The target is the sulfur carrier subunit of molybdopterin synthase from Phycisphaerae bacterium, a small protein whose chain ends in a glycine pair, G85 and G86, the end that carries sulfur in this family.

Target sequence: MAEDKLSCKVLFFAAAAEAVGEREQTITVGIGSTVADVFDHFASMHTALTSLQQTCAFAIDEKLVHIDTEVTDGCTMAVLPPVSGG

The binder is a minibinder of 67 residues, and its interface is built from two helices.

Starting design: SREETRKWLERQFKNMEKFKKNIIRLAKEVKKSGSEELKKKLKKEVRIYRDLYKMNKKLLKNFLKEQ

The predicted pose of the binder on its target:
């Protein structure tokens, strides 16, 4: 094995997509990385994303997960901020 | 927990109905005014709604399969 890394696709919805400027990004992280670690990576580059963390829900492979859930190689993580109705 | 997920999904679909109503209202404003600024806003709002709807439907489908 060349490296202890995994690849994760991250989908950003609504306000999260606006904060990042993209709807989809791919990230390489170390084995054992969590949803929180992946989110913090993007929040370090996009300050507006930081304020959304406590209100977002998260999914891996289309299932809702806790922020402490570990990501897996080739997974798709979704960042789902709340939608305001008005 | 499963009950927390159910409540979260219910809230998302309720909020999406409100979002859809706002899109319909915005579309009427675009039709009346022809504003390029409002057309751009409408396009963005429709894309956001579509992306959320697709994902929330997948989350619901997987939630129902698990039990």
């Amino acid at each position: 094995m060349a490296e202890d890394k995994l690849s994760c696709k991250v989908l950003f919805f609504a306000a999260a997509a606006e904060a990042v400027g993209e709807r989809e990004q791919t990230i390489t992280v170390g084995i054992g990385s969590t949803v929180a670690d992946v989110f913090d990576h993007f929040a370090s580059m996009h300050t507006a994303l930081t304020s959304l963390q406590q209100t977002c829900a998260f999914a891996i492979d289309e299932k809702l997960v806790h922020i402490d859930t570990e990501v897996t190689d080739g997974c798709t993580m979704a960042v789902l901020p709340p939608v305001s109705g008005g | 927990s499963r009950e927390e997920t159910r409540k979260w999904l219910e809230r998302q679909f309720k909020n999406m109905e409100k979002f859809k109503k706002n899109i319909i209202r915005l579309a009427k404003e675009v039709k009346k005014s022809g504003s390029e600024e409002l057309k751009k806003k409408l396009k963005k709002e429709v894309r956001i709604y579509r992306d959320l709807y697709k994902m929330n439907k997948k989350l619901l489908k997987n939630f129902l399969k698990e039990q």

Structures and rankings alike are computed: each verdict on binding rests on interface scores from predicted structures, not on any measurement.

In the starting model, helix 1 lays W8 against the target's A57 and L64, and F19 against its V83. The side chains of N15 and N22 hydrogen-bond to the backbone of V83 and G85, and K18 also rests on G85. Helix 2 supplies a nonpolar row: I48 on A14, L52 on F13 and V83, M55 on F13, and L59 on E62, K63 and L64. Charged residues surround that row. K44 pairs with the target's E18, D51 with R23 and K58 with E62, while R47 lies close to R23 despite their like charge. N62 hydrogen-bonds through its side chain to the backbone of E62. This design is the first incumbent.

## Round 1: F19→D

The mutation replaces a large aromatic residue on helix 1 with a small acidic one. Predicted binding is unchanged, and the incumbent stays. F19 lies against the target's V83; D19 only grazes V83 and the tail residues S84, G85 and G86. L52 loses its contact with V83, while Q12 gains one. The new contact from Q12 may offset part of the loss, which would fit a position that contributes little by itself.

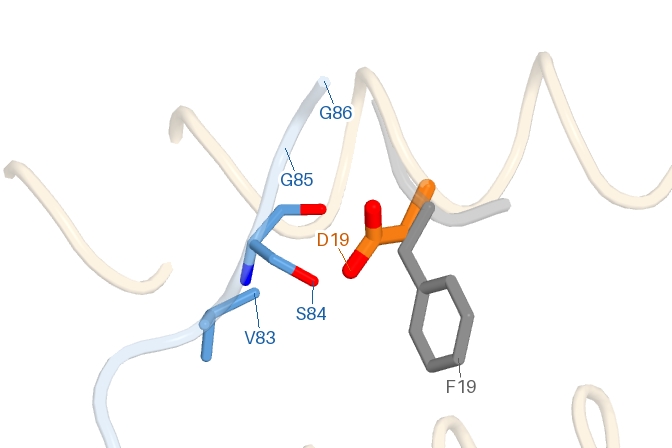
F19→D beside the target's V83, S84, G85 and G86, with the old side chain gray, the new one orange and the target's residues blue. Dashes in these pictures mark polar contacts in a single prediction; the text follows the consensus of the predictions, so the two can differ.

## Round 2: L52→I

This mutation, in the middle of helix 2, exchanges one nonpolar side chain for another of the same size. The variant ranks about level with the incumbent, which is kept. L52 touches both F13 and V83 of the target, whereas I52 keeps only V83. N15 also loses its hydrogen bond to the V83 backbone. Since I52 is still bulky and nonpolar, it probably preserves most of what this position offers.

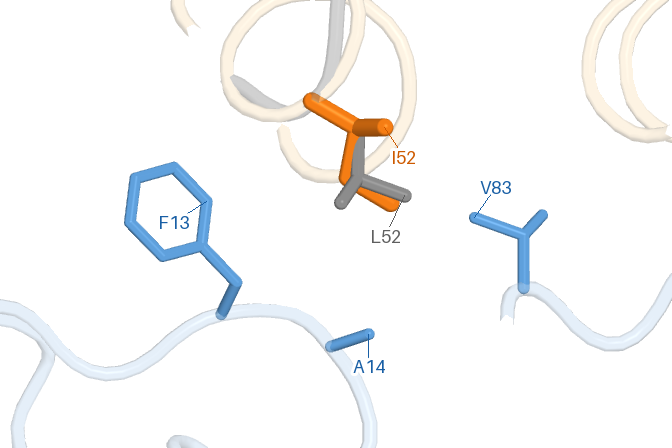
L52→I, shown with the target's F13, A14 and V83.

## Round 3: K44→E, M55→L, K58→R and E66→Y

All four mutations lie on helix 2. Together they leave predicted binding greatly reduced, and the incumbent stays. In the incumbent, K44 pairs with the target's E18, M55 rests on F13, K58 pairs with E62, and E66 makes only slight contact with K63. The variant has no reliably modelled placement, so its contacts cannot be compared. K44→E is a plausible contributor, because it sets an acid where the target already has one, but the round cannot separate the four.

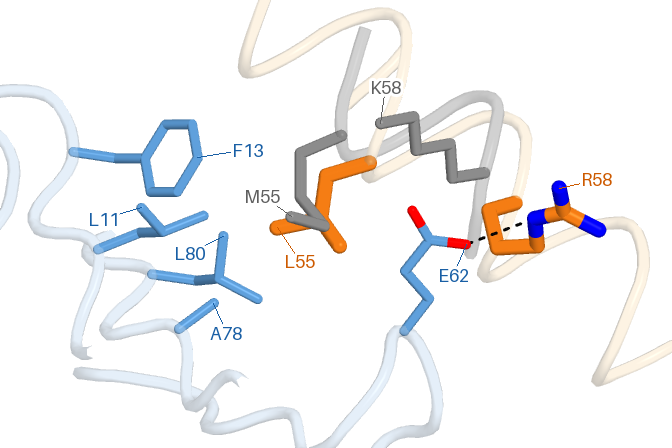
M55→L and K58→R, with the target's L11, F13, E62, A78 and L80.

## Round 4: L52→E

Position 52 now receives a glutamate. The variant ranks worse, so L52 remains in the incumbent. E52 still touches the target's F13 but no longer reaches V83, and N15 again loses its hydrogen bond to the V83 backbone. That same bond vanished with L52→I at no predicted cost, so it does not account for the difference. More likely, a charged side chain is poorly suited to a place between two nonpolar residues.

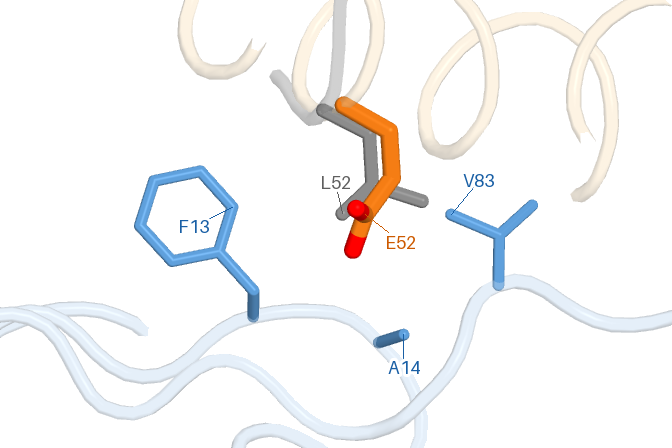
L52→E, with the target's F13, A14 and V83.

## Round 5: N15→R, K18→T, N22→S and D51→M

Three mutations fall on helix 1 and one on helix 2. The set ranks far worse than the incumbent, which is retained. Before the change, N15 and N22 hydrogen-bond to the backbone of V83 and G85, K18 rests on G85, and D51 touches F13 while pairing with R23. No dependable pose emerges for the variant. Methionine at 51 cannot pair with the target's R23 as aspartate does, which may matter, though any of the four could be responsible.

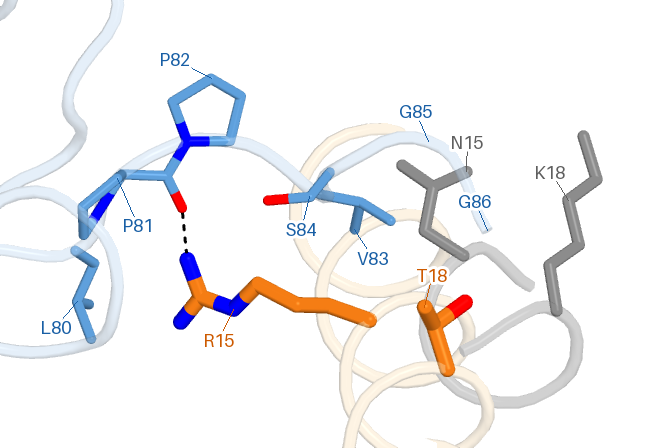
N15→R and K18→T, near the target's tail from L80 to G86.

## Round 6: L52→A

Here position 52 is cut back to a single methyl group. Predicted binding is reduced, and the incumbent stands. A52 is still nonpolar, but it makes only marginal contact with the target's F13 and V83, both of which L52 touches firmly. The hydrogen bond from N15 to the V83 backbone is lost once more. Size seems to be what is missing, since isoleucine at this position held level.

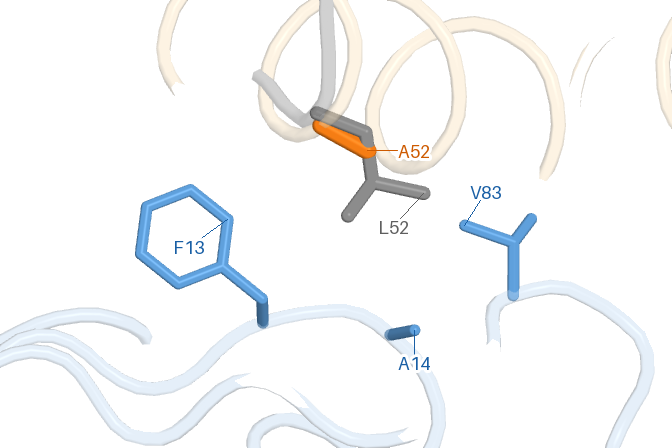
L52→A, with the target's F13, A14 and V83.

## Round 7: I48→Q, D51→E, L52→A and E66→D

Four mutations on helix 2 are combined, including the alanine just seen alone. The set ranks worse, and none of it is carried forward. Several contacts are kept or gained: Q48 stays on A14 and adds a hydrogen bond to E18, E51 keeps both F13 and the salt bridge with R23, D66 pairs with K63, and M55 reaches E62. A52, however, again scarcely meets F13 and V83. As L52→A ranked worse by itself, the small side chain probably accounts for at least part of this result.

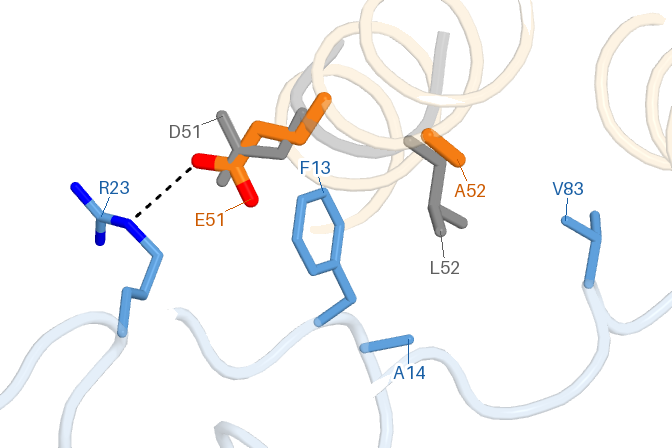
D51→E and L52→A, with the target's F13, A14, R23 and V83.

## Round 8: T5→H, D51→Y, K58→D and L59→F

One mutation is near the start of helix 1, and three are on helix 2. Predicted binding is greatly reduced, and the incumbent is kept. In that design T5 lightly meets L64, D51 pairs with R23, K58 pairs with E62, and L59 spans E62, K63 and L64. The variant cannot be placed with confidence. K58→D turns an attraction to the target's E62 into a likely repulsion, but its share of the loss is unknown.

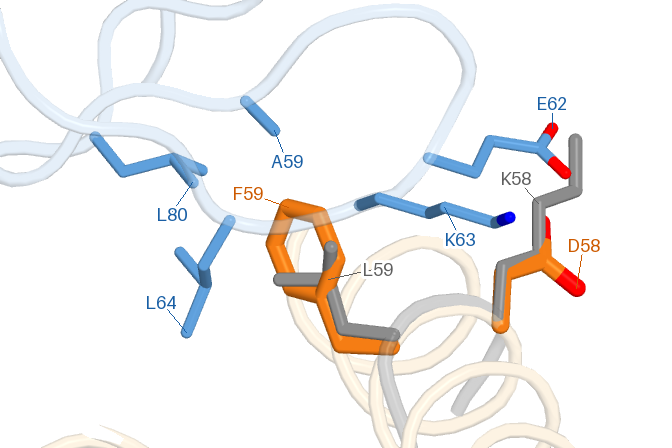
L59→F and K58→D, laid onto the earlier design's pose beside the target's A59, E62, K63, L64 and L80.

## Round 9: F19→R, R47→W, I48→V and D51→E

This set alters helix 1 once and helix 2 three times. It ranks far worse, so the incumbent remains. This time the pose holds. W47 still rests on R23 and V48 on A14, and E51 keeps F13 but not its salt bridge with R23. R19 only skims A14 and V83, and L52 no longer meets V83. The lost charge pair with R23 is one plausible cost, though the contacts that remain make so large a drop hard to explain.

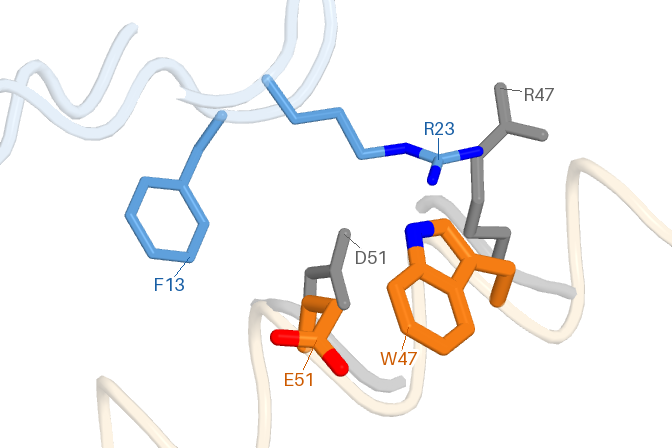
D51→E and R47→W, with the target's F13 and R23.

## Round 10: L59→I

A single mutation near the end of helix 2 swaps leucine for isoleucine. The variant ranks better and becomes the new incumbent, so I59 is carried forward. I59 keeps its contacts with the target's E62 and L64 but gives up K63. Around it, M55 gains A78 and N62 gains a packing contact with E62. Isoleucine remains nonpolar against L64, and its different branching may let the neighboring residues settle better.

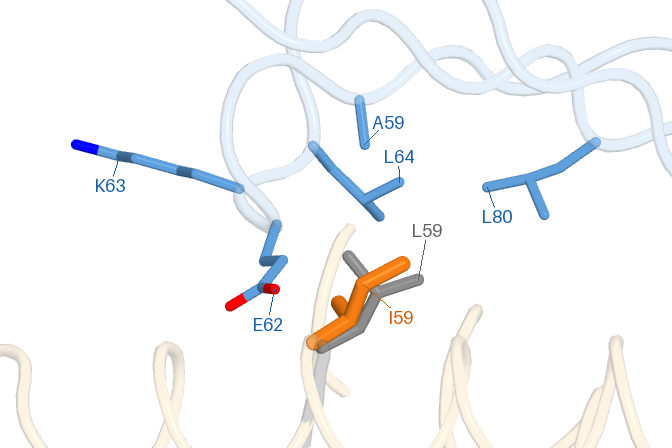
L59→I, with the target's A59, E62, K63, L64 and L80.

## Round 11: N22→Y

The mutation puts a large aromatic residue on helix 1, facing the target's tail. Predicted binding is unchanged, and the incumbent with I59 stays. In this incumbent N22 has no lasting contact with the target, and Y22 finds none either. The only listed difference is that M55 loses A78. A side chain that makes no stable contact would be expected to change little, whatever its size.

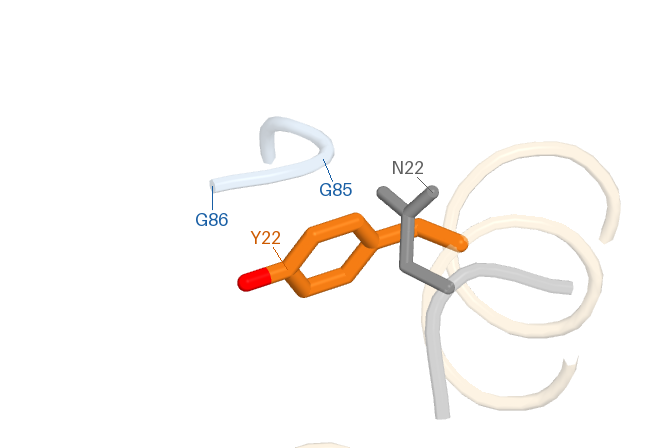
N22→Y, near the target's G85 and G86.

## Round 12: F19→W, L52→A, K58→M and I59→Q

These four mutations span both helices, and one replaces the newly adopted I59. The variant ranks far worse and is set aside. In the incumbent F19 rests on V83, L52 on F13 and V83, and I59 on E62 and L64, while K58 pairs with E62. No trustworthy pose is available for the variant. L52→A ranked worse alone in the earlier background, so its lost bulk may contribute here, but the other three cannot be judged separately.

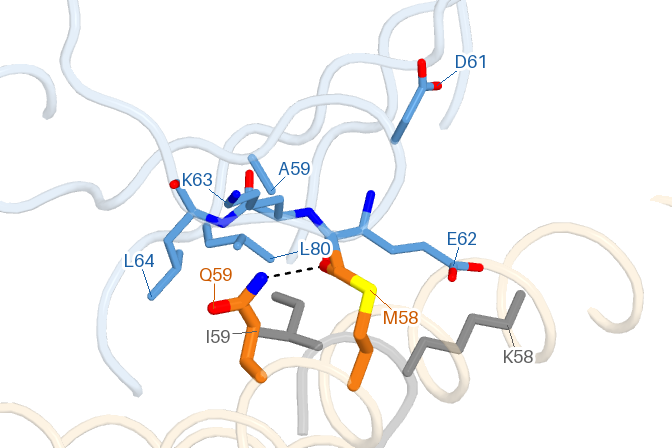
I59→Q and K58→M, with the target's A59, D61, E62, K63, L64 and L80.

## Round 13: F19→V, L52→H, M55→Y and E66→Y

One mutation is on helix 1 and three are on helix 2. Predicted binding is greatly reduced, and the incumbent stays. Yet Y55 touches more of the target than M55 did, reaching L11, F13, A59, E62, A78 and L80 and hydrogen-bonding to the E62 backbone. H52 keeps F13 and V83, and M16 gains V83. On the other side, V19 makes only light contact, and Y66 gives up the salt bridge that E66 forms with K63. The contacts do not explain the size of the drop; they do show that a longer contact list need not mean a better rank.

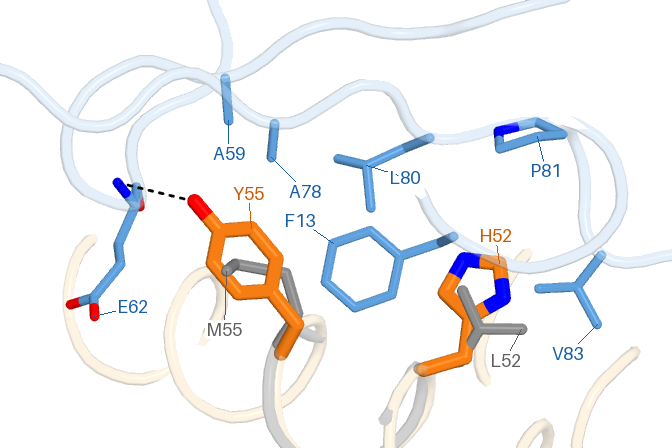
M55→Y and L52→H, with the target's F13, A59, E62, A78, L80, P81 and V83.

## Round 14: T5→K, F19→I, K58→E and E66→W

Two mutations sit on each helix. Together they rank far worse, and the incumbent is unchanged. There, T5 rests on L64, F19 on V83, K58 pairs with E62, and E66 pairs with K63. The variant's pose is too uncertain to yield contacts. K58→E would face the target's E62 with a like charge, a reasonable suspect but not an isolated one.

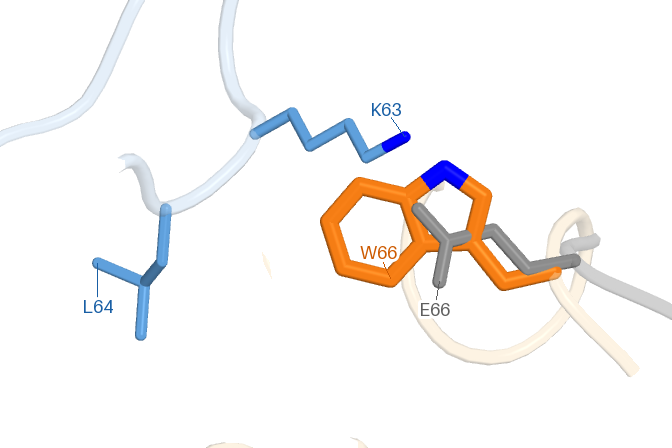
E66→W, laid onto the earlier design's pose beside the target's K63 and L64.

## Round 15: I59→H

This mutation tests position 59 alone, with histidine in place of isoleucine. The result is a large fall in rank, and I59 is kept. I59 rests on the target's E62 and L64, whereas the histidine variant has no confidently predicted placement at all. Histidine is polar and can carry charge, so it is probably a poor substitute for a nonpolar side chain against L64. With nothing else altered, the loss belongs to this position.

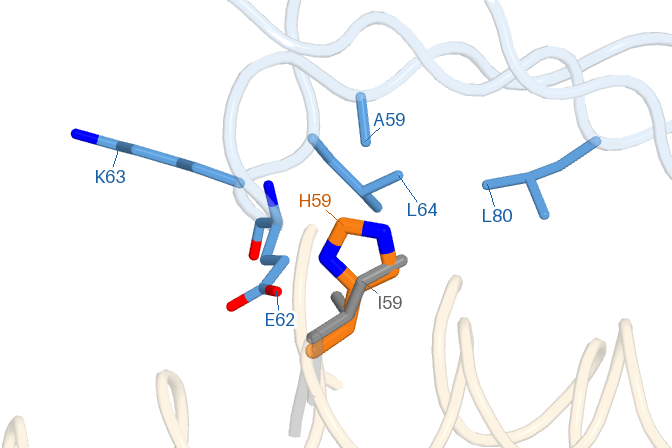
I59→H, laid onto the earlier design's pose beside the target's A59, E62, K63, L64 and L80.

## Round 16: E66→Q

Near the end of helix 2, glutamate gives way to its neutral counterpart. The two designs rank about the same, and the incumbent keeps E66. E66 forms a salt bridge with the target's K63, while Q66 merely brushes it. N62 also loses its hydrogen bond to the E62 backbone. The charge pair at this edge appears to add little to predicted binding.

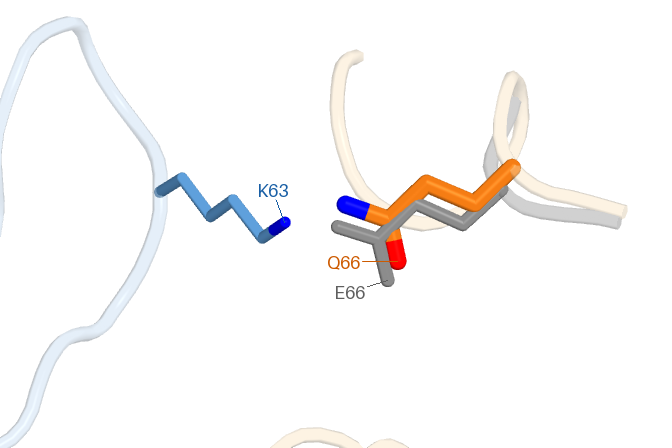
E66→Q, with the target's K63.

## Round 17: M16→L, N22→Y, E45→K and I48→D

The four mutations are split evenly between the helices. The set ranks better, and all four join I59 in the new incumbent. L16 now rests on V83, which M16 did not hold steadily. Y22 lies on G85 and G86, and F19 extends to S84 and G85. K45 makes slight contact with G86, and D48 stays on A14. There are losses too: L52 leaves V83, and M55 leaves A78. The added nonpolar and aromatic contact around the tail may explain the gain, but N22→Y did nothing alone, and no single mutation can take the credit.

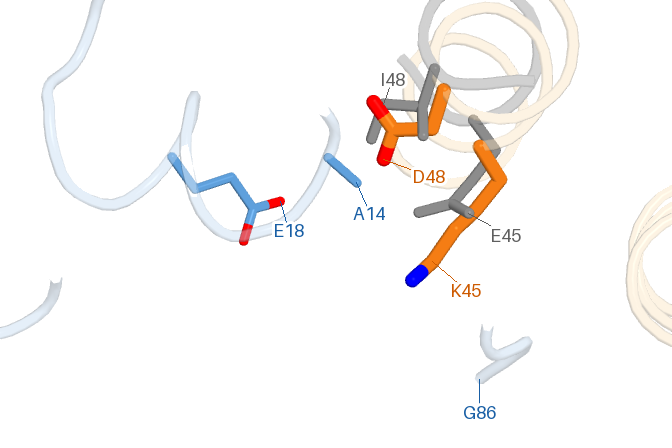
I48→D and E45→K, with the target's A14, E18 and G86.

## Round 18: W8→L, N15→H, I59→D and N62→S

Two mutations on helix 1 are joined by two on helix 2. Predicted binding is greatly reduced, and the incumbent remains. L8 only lightly meets L64, where W8 covers A57, L64 and L80. H15 shifts from V83 to P82, D59 keeps L64 but loses E62, and S62 hydrogen-bonds to the backbone of E62 but no longer to that of D61. F19 also loses G85. New contacts from L9, Q12 and L52 do not rescue the rank. An acid at 59, near the target's E62, is a likely burden, although W8→L may cost as much.

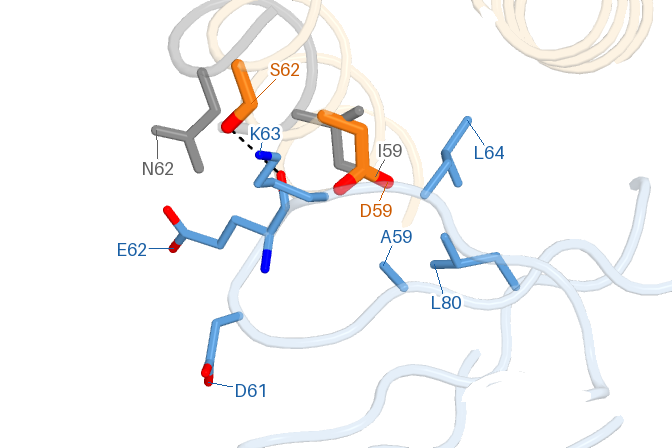
I59→D and N62→S, with the target's A59, D61, E62, K63, L64 and L80.

## Round 19: F19→L

The mutation trades an aromatic residue on helix 1 for a smaller nonpolar one. Predicted binding is unchanged, so F19 stays in the incumbent. L19 keeps V83 but gives up S84 and G85, and M55 loses its contact with L80. V83 is itself nonpolar, so leucine may serve there about as well as phenylalanine.

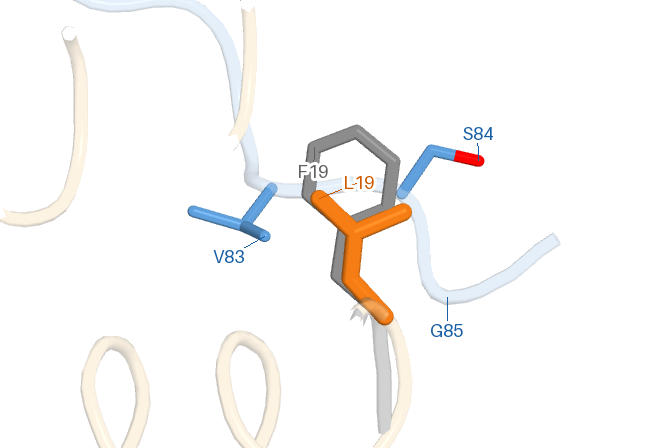
F19→L, with the target's V83, S84 and G85.

## The final design

The best design overall is the incumbent from round 17. It carries M16→L, N22→Y, E45→K, I48→D and L59→I, and it ranks better than the starting design.

Final sequence: SREETRKWLERQFKNLEKFKKYIIRLAKEVKKSGSEELKKKLKKKVRDYRDLYKMNKKILKNFLKEQ

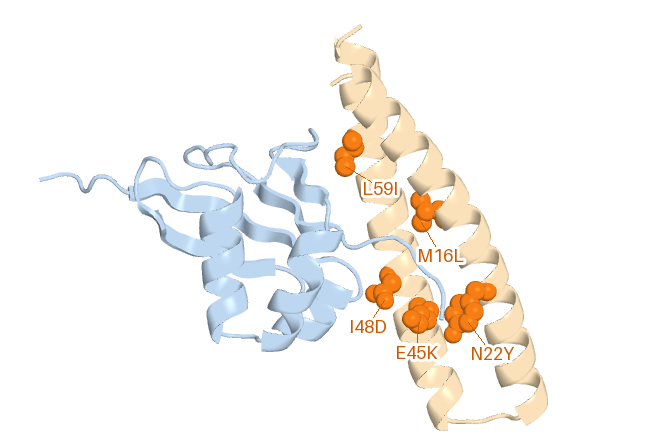
The whole final complex, with the target pale blue, the binder pale orange and the side chains that differ from the start as orange spheres.

## What this target wants from a binder

The predictions favor a nonpolar core on helix 2, set against the target's F13, V83, E62 and L64. Position 59 has the clearest evidence. Isoleucine ranks better than leucine, and histidine alone ranks far worse. Glutamine, aspartate and phenylalanine appear there only in sets that fell badly. Position 52 needs nonpolar bulk: leucine and isoleucine rank level, while alanine and glutamate each rank worse alone.

On helix 1, W8 covers A57, L64 and L80 and is worth keeping, though its only replacement came in a mixed set. Around the tail, L16 on V83 and Y22 on G85 and G86 belong to the set that improved predicted binding. Their separate shares are unknown, as are those of K45 and D48. Position 19 is forgiving, since phenylalanine, aspartate and leucine rank about the same.

Charge calls for more caution. Keeping K58 opposite the target's E62 is sensible, but every replacement there, even arginine, came in a set that fell far, so the position was never isolated. D51, near F13 and R23, has the same uncertainty. At 66, glutamate and glutamine rank level, so the pair with K63 seems optional.

The things to avoid are polar or charged side chains at 59, a small or charged one at 52 and, more tentatively, new acids facing E18 or E62. Nor should contacts simply be counted: tyrosine at 55 touched more of the target in a set that still ranked far worse.